User: How can a binder cover a site that mixes aromatic rings and exposed backbone with charged side chains? The target is an ATPase from Herbidospora, possibly a single domain, and the binder is a nanobody.

Target: MAFPDRIERTVHIGRPQEQVWAAITTAEGLGTWFGEAAEGEVKVGGTVELSWQSGDTARLRVERLDPQSVFAYSWHIYGLPESDPRRTYVEFTLTPDAEGTSLTVVETGFAQLDHDEHAKAFDGNTRGWKHELDELVAYVHG

Starting nanobody: DVQLQESGGGLVQAGGSLRLSCAASGSFDDFLTVGWWRQAPGKEREFVARIRVFEPPELADSVKGRFTISIDSAENTLALQMNRLKPEDTAVYYCFAFDFRDYWGQGTQVTVSS

Backbone model:
């Protein structure tokens, strides 16, 4: 049986699309709700480095930036060596509604992994998105 | 919300051994990384040992061959076995876990006398 390639999670944020967009596309936002710090510029082809107090880092390569609509990046799969070329692709889509903004995150590329790698990465990132989207909602409501 | 609690610290003579344990409110097997860091007086917090997904245990060069890190899944504890301790190993030792959010314990003091 094939293992899932795709994580998808949607949250509703009771704030205007512009505020949600700023939270996910600025270093200030990314370094608050996602990482504990962020450096770099959010621009297509650019790199944003997230960091945590543990010394862990994540390097996001910005792939798509459609204002107030789509933000996407690729990154290394956590735990693999930095020389490993495998990446997953993360896409945020914002959809305005009468009471705020619907934000959907999709991460794809997990089918690249061997059985044991897949279970750890897929389940870990699924739990990670649950936590991070809760933090995003809290940050925006602030 | 994950709670981490260290135990096993104390005073020990150089050359001695200590075993630190960390208990968690969630399963250690569910994190992307678990590990131990330490902070000596007047120094930055530094890496000691970790277990990342997909990787064998990793030790800092300064403790390689003397320290061992392990997870006891049945007891749900993270352990750091510290052998041949040196005065420079004196520090507060922190348990940590990571799932794109850092979780830290309160720390346990290890003091190694000459």
């Amino acid at each position: 049986m094939a293992f899932p390639d795709r994580i998808e999670r949607t949250v509703h944020i009771g704030r205007p699309q512009e505020q949600v967009w700023a939270a996910i596309t600025t270093a200030e936002g990314l370094g608050t709700w996602f990482g504990e710090a962020a450096e770099g510029e959010v621009k297509v082809g650019g790199t944003v480095e997230l960091s945590w107090q543990s010394g862990d880092t994540a390097r996001l390569r910005v792939e798509r930036l459609d204002p107030q609509s789509v933000f996407a990046y690729s990154w290394h799969i956590y735990g693999l060596p930095e020389s490993d070329p495998r990446r997953t692709y993360v896409e945020f889509t914002l959809t305005p509604d009468a009471e705020g903004t619907s934000l959907t995150v999709v991460e794809t590329g997990f089918a690249q992994l061997d059985h044991d790698e897949h279970a750890k990465a897929f389940d870990g990132n699924t739990r990670g998105w649950k936590h991070e989207l809760d933090e995003l909602v809290a940050y925006v409501h602030g | 919300d994950v709670q981490l609690q260290e135990s096993g610290g104390g005073l020990v003579q150089a050359g001695g051994s200590l075993r630190l344990s960390c208990a968690a409110s969630g399963s250690f097997d569910d994190f992307l990384t678990v590990g131990w860091w330490r902070q000596a007086p007047g120094k930055e917090r530094e890496f000691v040992a970790r277990i990342r997904v997909f990787e064998p245990p990793e030790l800092a060069d300064s403790v390689k061959g003397r320290f061992t890190i392990s997870i006891d899944s049945a007891e749900n504890t993270l352990a750091l076995q510290m052998n041949r301790l040196k005065p420079e190993d004196t520090a507060v030792y922190y348990c940590f876990a990571f799932d794109f959010r850092d979780y830290w314990g309160q720390g346990t003091q290890v003091t190694v006398s000459s």

Expert: It has to bury nonpolar surface without stranding polar groups away from water. Every structure and outcome here is computed, and none is measured. Numbering is sequential along each chain and follows no antibody scheme.

User: What does Leu32Phe in the binder's CDR1 do?

Expert: Its predicted effect is positive, and this mutant becomes the running best. Leucine rests against target Tyr78, while phenylalanine also reaches Gly79 and Gly124. Glycines leave backbone exposed, which a broad, flat ring probably covers better.

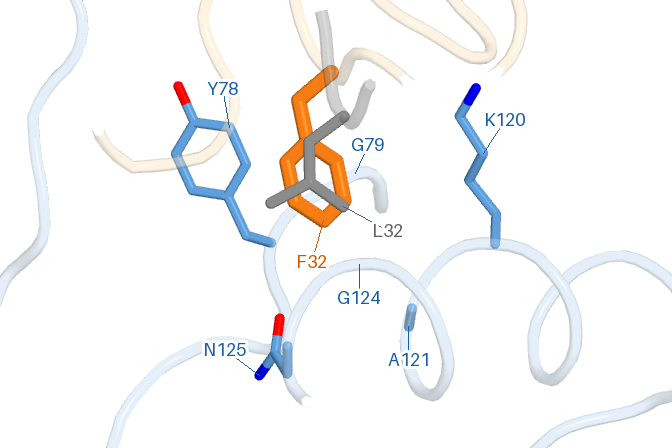
Leu32Phe, with the old side chain gray, the new one orange, and target residues including Tyr78, Gly79 and Gly124 blue. The close-ups each come from a single predicted structure, whose polar contacts are dashed; only those that persist from model to model count as bonds in the text.

User: What about adding Thr33Leu, Arg52Thr and Tyr103Ser, one in each CDR?

Expert: The predicted effect is strongly negative. In the running best, binder Thr33 hydrogen-bonds to target Asp56, binder Arg52 forms a salt bridge with it, and binder Tyr103 grazes target His131. The mutant cannot be placed reliably, and no single edit can be blamed.

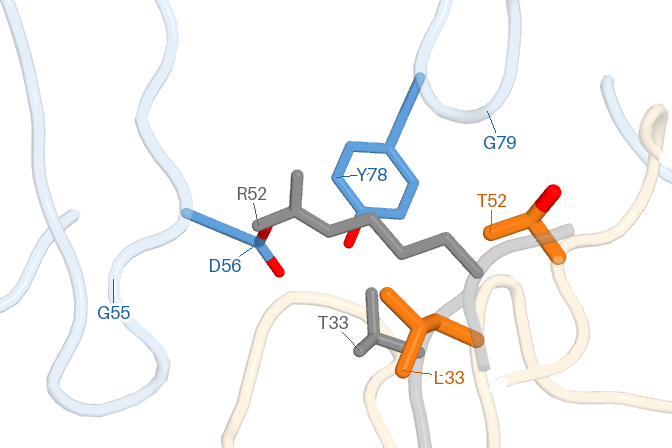
Thr33Leu and Arg52Thr near target Asp56, Tyr78 and Gly79.

User: And Phe54Tyr in CDR2?

Expert: This is about neutral in the predictions, so phenylalanine stays. Both rings touch target Gly79 and Leu80, but tyrosine, with its added hydroxyl, gives up Glu117 and Lys120. The salt bridge to target Glu135 also goes. New packing by binder Phe32 on target Lys120 and binder Thr33 on target Asp56 may compensate.

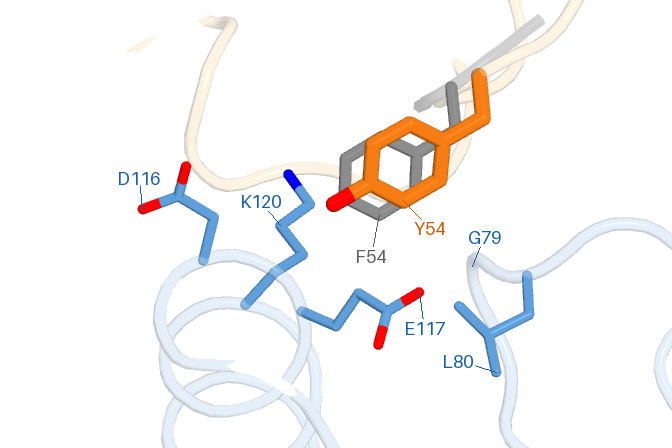
Phe54Tyr beside target Gly79, Leu80, Glu117 and Lys120.

User: How does Phe32Thr fare with Phe96His and Asp102His in CDR3?

Expert: Together they have a large negative predicted effect. They replace the ring on target Tyr78, another on Ser54, and an aspartate hydrogen-bonded to Gln53 and Ser54. Lost nonpolar surface may matter, but with no dependable arrangement for the mutant, the cause stays open.

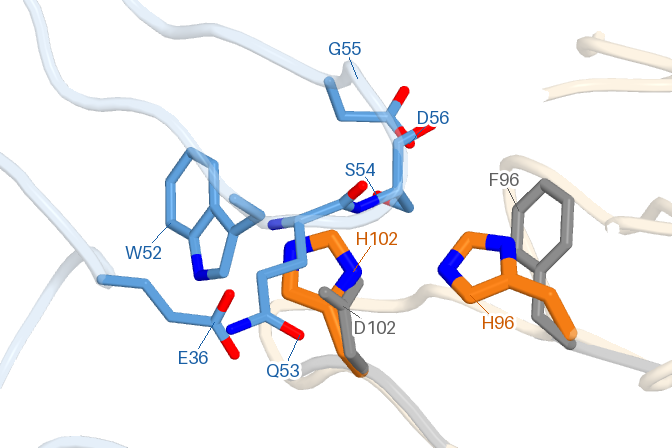
Asp102His and Phe96His, overlaid on the earlier pose, near target Glu36, Gln53 and Ser54.

User: What if Phe32Glu is the only edit?

Expert: The predicted effect is sharply negative, and the binder's placement becomes uncertain. Phenylalanine covers target Tyr78, Gly79 and Gly124, where a carboxylate would presumably shed water without finding a countercharge.

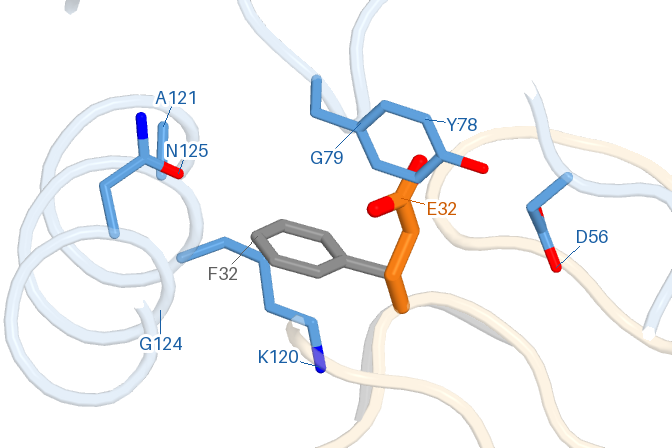
Phe32Glu, overlaid on the earlier pose, near target Tyr78, Gly79 and Gly124.

User: What happens with Arg101Val in CDR3?

Expert: It has a negative predicted effect. Arginine lies against target Glu135 and forms a salt bridge, whereas the short, neutral valine touches target His131. That contact seems a poor exchange for the charge pair, and arginine stays.

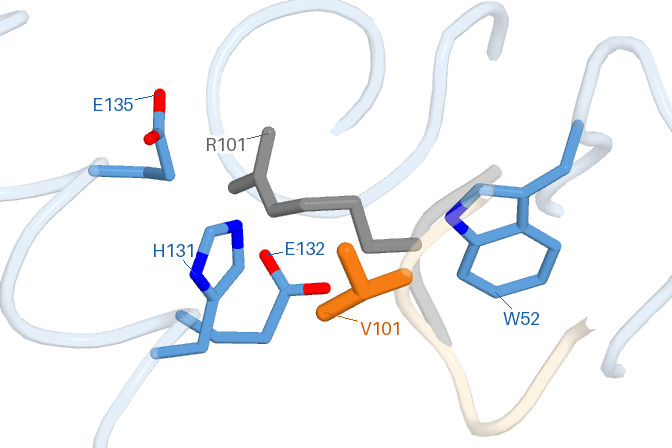
Arg101Val beside target His131 and Glu135.

User: And Arg52Ile in CDR2?

Expert: The predicted effect is strongly positive, making this the running best. Arginine's salt bridge to target Asp56 gives way to isoleucine packing against target Gly79. Binder Thr33 now leans on that aspartate, and framework Trp37 hydrogen-bonds to the backbone of target Ser54. Meanwhile, binder Val53 leaves target Gly79, and binder Asp102 loses one bond to target Ser54. A compact nonpolar group may fit this loop better than a long charged one.

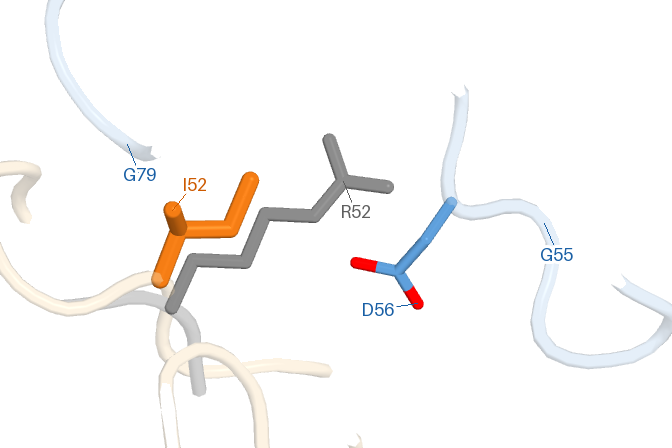
Arg52Ile near target Gly55, Asp56 and Gly79.

User: From there, what about Ile52Phe with Asp99Glu and Tyr103Pro in CDR3?

Expert: This mutant's predicted effect is very negative, with no trustworthy complex. Beforehand, binder Ile52 meets target Gly79, while binder Asp99 and, faintly, Tyr103 touch target His131. The larger ring could crowd the loop, or proline could distort CDR3, but the edits are not separated.

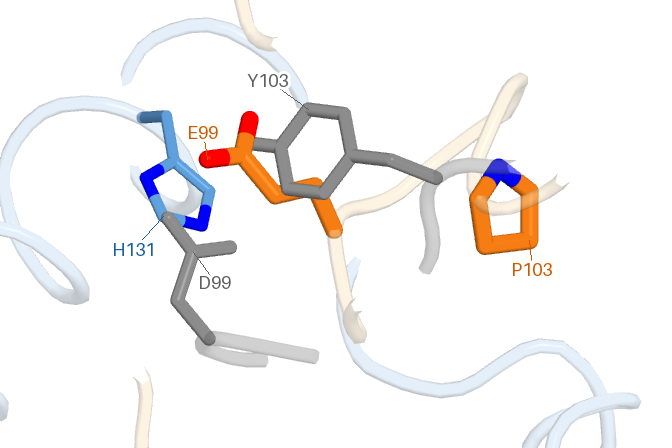
Asp99Glu and Tyr103Pro, overlaid on the earlier pose, beside target His131.

User: What does Asp102Ser do?

Expert: Its predicted effect is large and negative. Aspartate sits near the like-charged target Glu36, but touches target Ser54 and hydrogen-bonds to the backbone there and at Gln53. Serine trades all that for a hydrogen bond to Glu36. In this background, relieving the repulsion apparently does not repay the lost contacts.

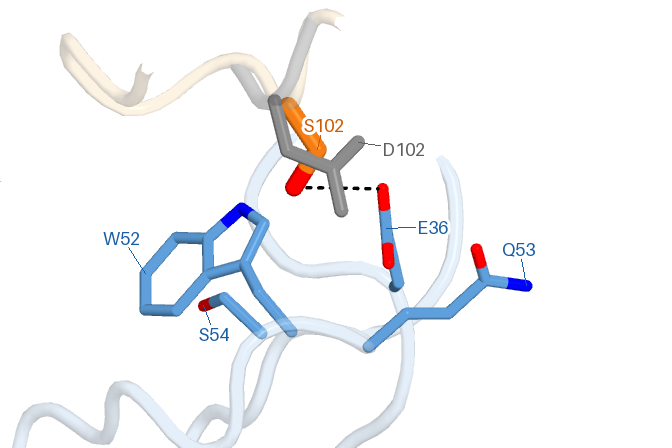
Asp102Ser near target Glu36, Gln53 and Ser54.

User: How about Glu55Gln in CDR2?

Expert: The predictions show a strongly negative effect and no settled binding position. The glutamate only brushes target Gly79, Leu80 and Pro81, so its contacts do not explain why a neutral amide costs so much.

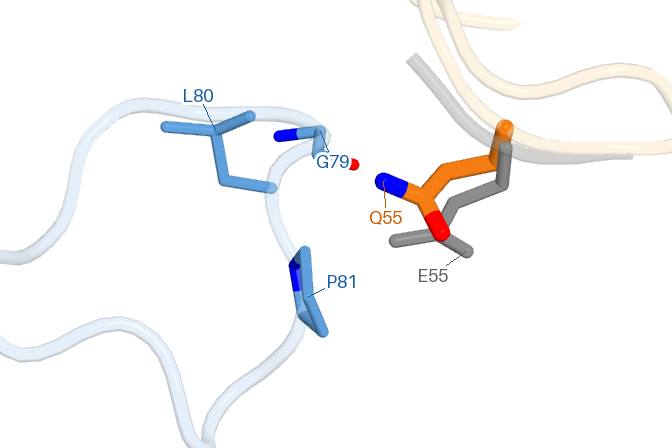
Glu55Gln, overlaid on the earlier pose, beside target Gly79, Leu80 and Pro81.

User: And Asp99Leu?

Expert: The predicted effect is negative. Aspartate lies against target His131, with a backbone hydrogen bond, while leucine contacts target Gly124 and Arg127 instead. Binder Thr33, Trp37 and Ile52 lose the contacts gained with Arg52Ile. Binder Asp102 regains a bond to target Ser54 but approaches the like-charged target Asp56. These wider shifts may outweigh the new packing.

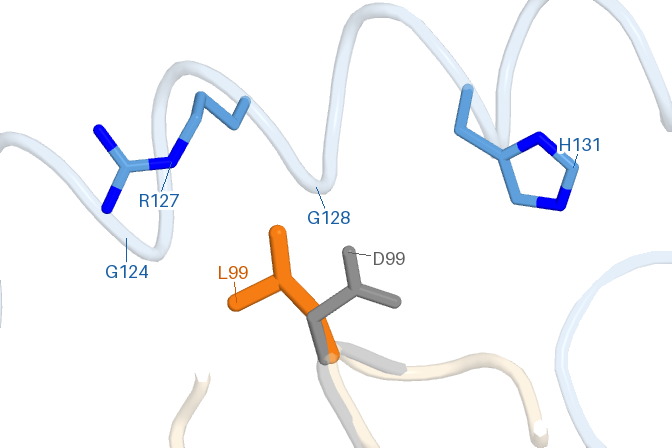
Asp99Leu near target Gly124, Arg127 and His131.

User: What comes of Thr33Ile in CDR1?

Expert: A large negative effect is predicted, and the mutant has no reliable placement. Threonine both touches and hydrogen-bonds to target Asp56. Isoleucine keeps the branching but adds bulk and lacks the hydroxyl, probably making it a poor neighbor for a carboxylate.

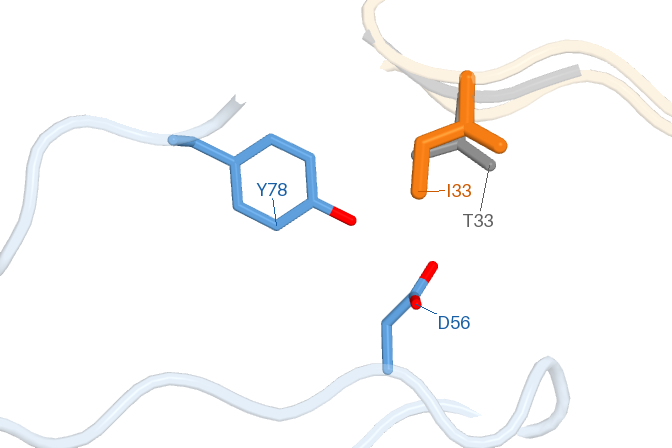
Thr33Ile beside target Asp56 and Tyr78.

User: What about Asp29Tyr, Phe54His and Phe98Ile, across the three CDRs?

Expert: Their joint predicted effect is heavily negative, leaving the complex undefined. Binder Asp29 has a backbone hydrogen bond with target Lys120, binder Phe54 spans target Gly79, Leu80, Glu117 and Lys120, and binder Phe98 meets target Trp52, Asp56 and Tyr78. Changing two well-packed rings is a plausible cause, though no edit is isolated.

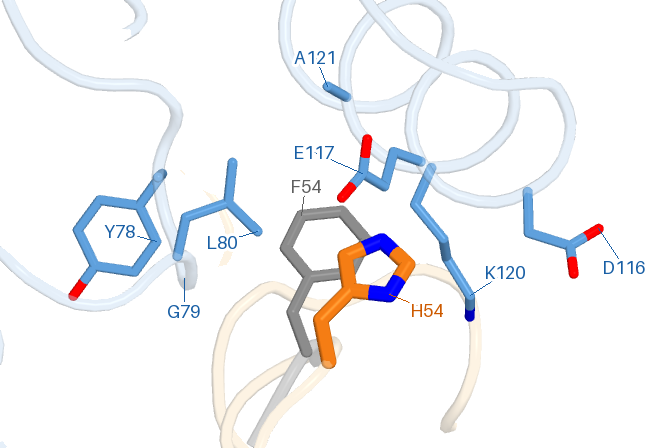
Phe54His, overlaid on the earlier pose, near target Gly79, Leu80, Glu117 and Lys120.

User: And Asp30Glu in CDR1 with Phe54Leu and Asp102Glu?

Expert: Here too the predicted effect is strongly negative, without a convincing fit. Binder Asp30 normally lies against target Arg127, and binder Asp102 against target Ser54. Both acids lengthen, and the ring over target Leu80 goes. Since every charge is preserved, shape and reach may be responsible.

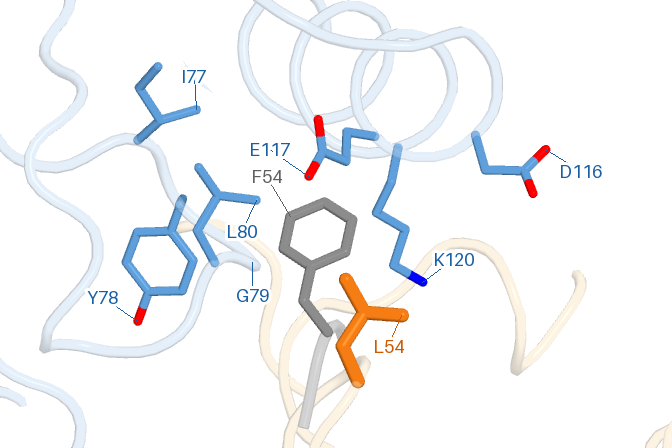
Phe54Leu near target Gly79, Leu80, Glu117 and Lys120.

User: What happens when Thr33Ser, Asp99Leu and Asp102Ser are combined?

Expert: The predicted effect is positive, and all three enter the running best. Binder Ser33 keeps the hydrogen bond to target Asp56 without threonine's packing. As in the single mutants, binder Leu99 trades target His131 for Gly124 and Arg127, and binder Ser102 trades target Gln53 and Ser54 for Glu36. In addition, binder Arg50 forms a salt bridge with target Asp56, and binder Ile52 and Val53 reach target Tyr78.

Two of these edits are unfavorable alone, so their effects depend on context. The smaller serine at position 33 may let the interface resettle, but neither it nor the other pair appears separately, so the credit belongs to the combination.

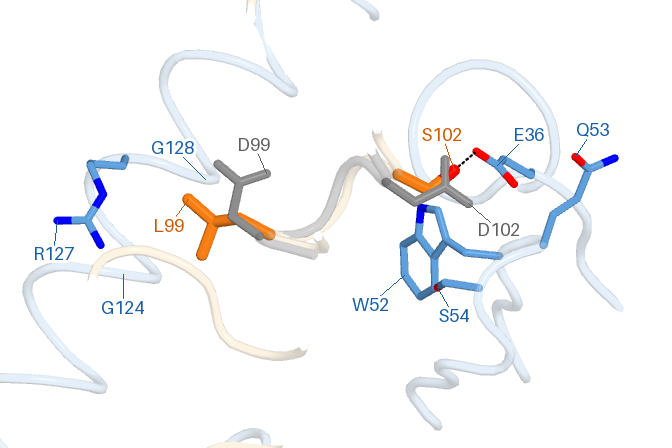
Asp102Ser and Asp99Leu near target Glu36, Ser54, Gly124 and Arg127.

User: What does Phe96Leu in CDR3 do to that design?

Expert: It is strongly negative in its predicted effect. Either side chain touches target Ser54, but binder Trp37 loses its hydrogen bond there, and binder Ile52 leaves target Tyr78 and Gly79. New contacts from binder Phe31 to target Lys120, and from binder Phe98 and Ser102 to target Ser54, do not make up for it. The ring may help position its neighbors.

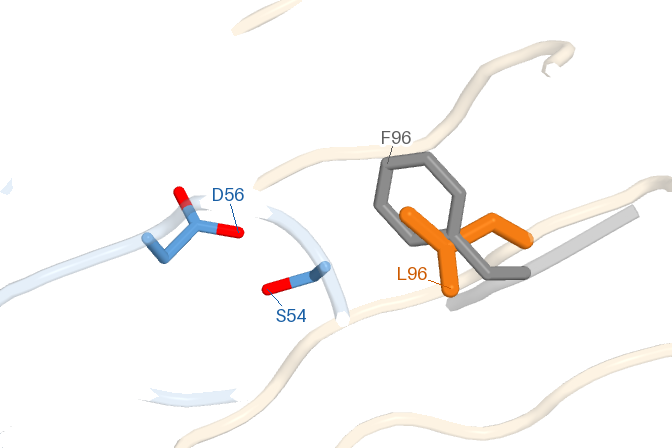
Phe96Leu beside target Ser54 and Asp56.

User: Which design is best overall?

Expert: The one carrying Leu32Phe, Thr33Ser, Arg52Ile, Asp99Leu and Asp102Ser. It is predicted to be far better than the start, with a confidently modelled interface.

Its sequence: DVQLQESGGGLVQAGGSLRLSCAASGSFDDFFSVGWWRQAPGKEREFVARIIVFEPPELADSVKGRFTISIDSAENTLALQMNRLKPEDTAVYYCFAFLFRSYWGQGTQVTVSS

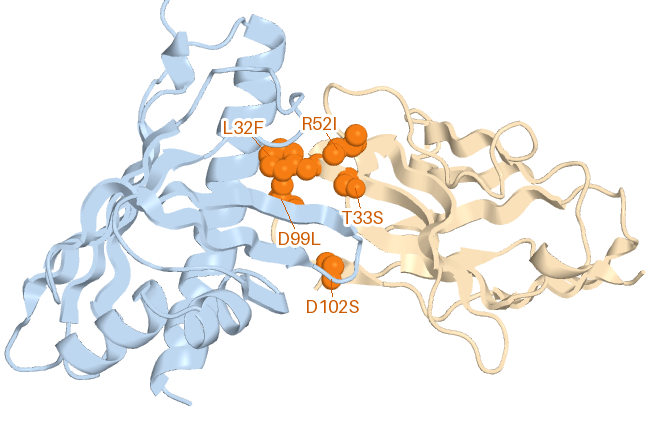
The whole final complex, with the target pale blue, the binder pale orange, and side chains that differ from the start as orange spheres.

User: So what does this target want from a binder?

Expert: The predictions favor nonpolar cover around target Tyr78 and Gly79, supplied by binder Phe32, Ile52, Val53, Phe54 and Phe98. Single edits support the ring at 32 and isoleucine at 52, and tyrosine is tolerated at 54. Binder Phe100, never edited, contacts target Trp52, Trp75 and Tyr78, while binder Phe96, Trp37 and Trp104 gather at target Ser54.

They also favor polar partners for the target's acids: a small hydroxyl at binder position 33 and Arg50 for target Asp56, binder Arg101 for target Glu135, and binder Ser102 for target Glu36. That serine and binder Leu99 are favored only in their combination with Ser33.

On the binder, the predictions argue against an acid at 32, a bulky nonpolar group at 33, leucine at 96, and removing the charge of Glu55 or Arg101.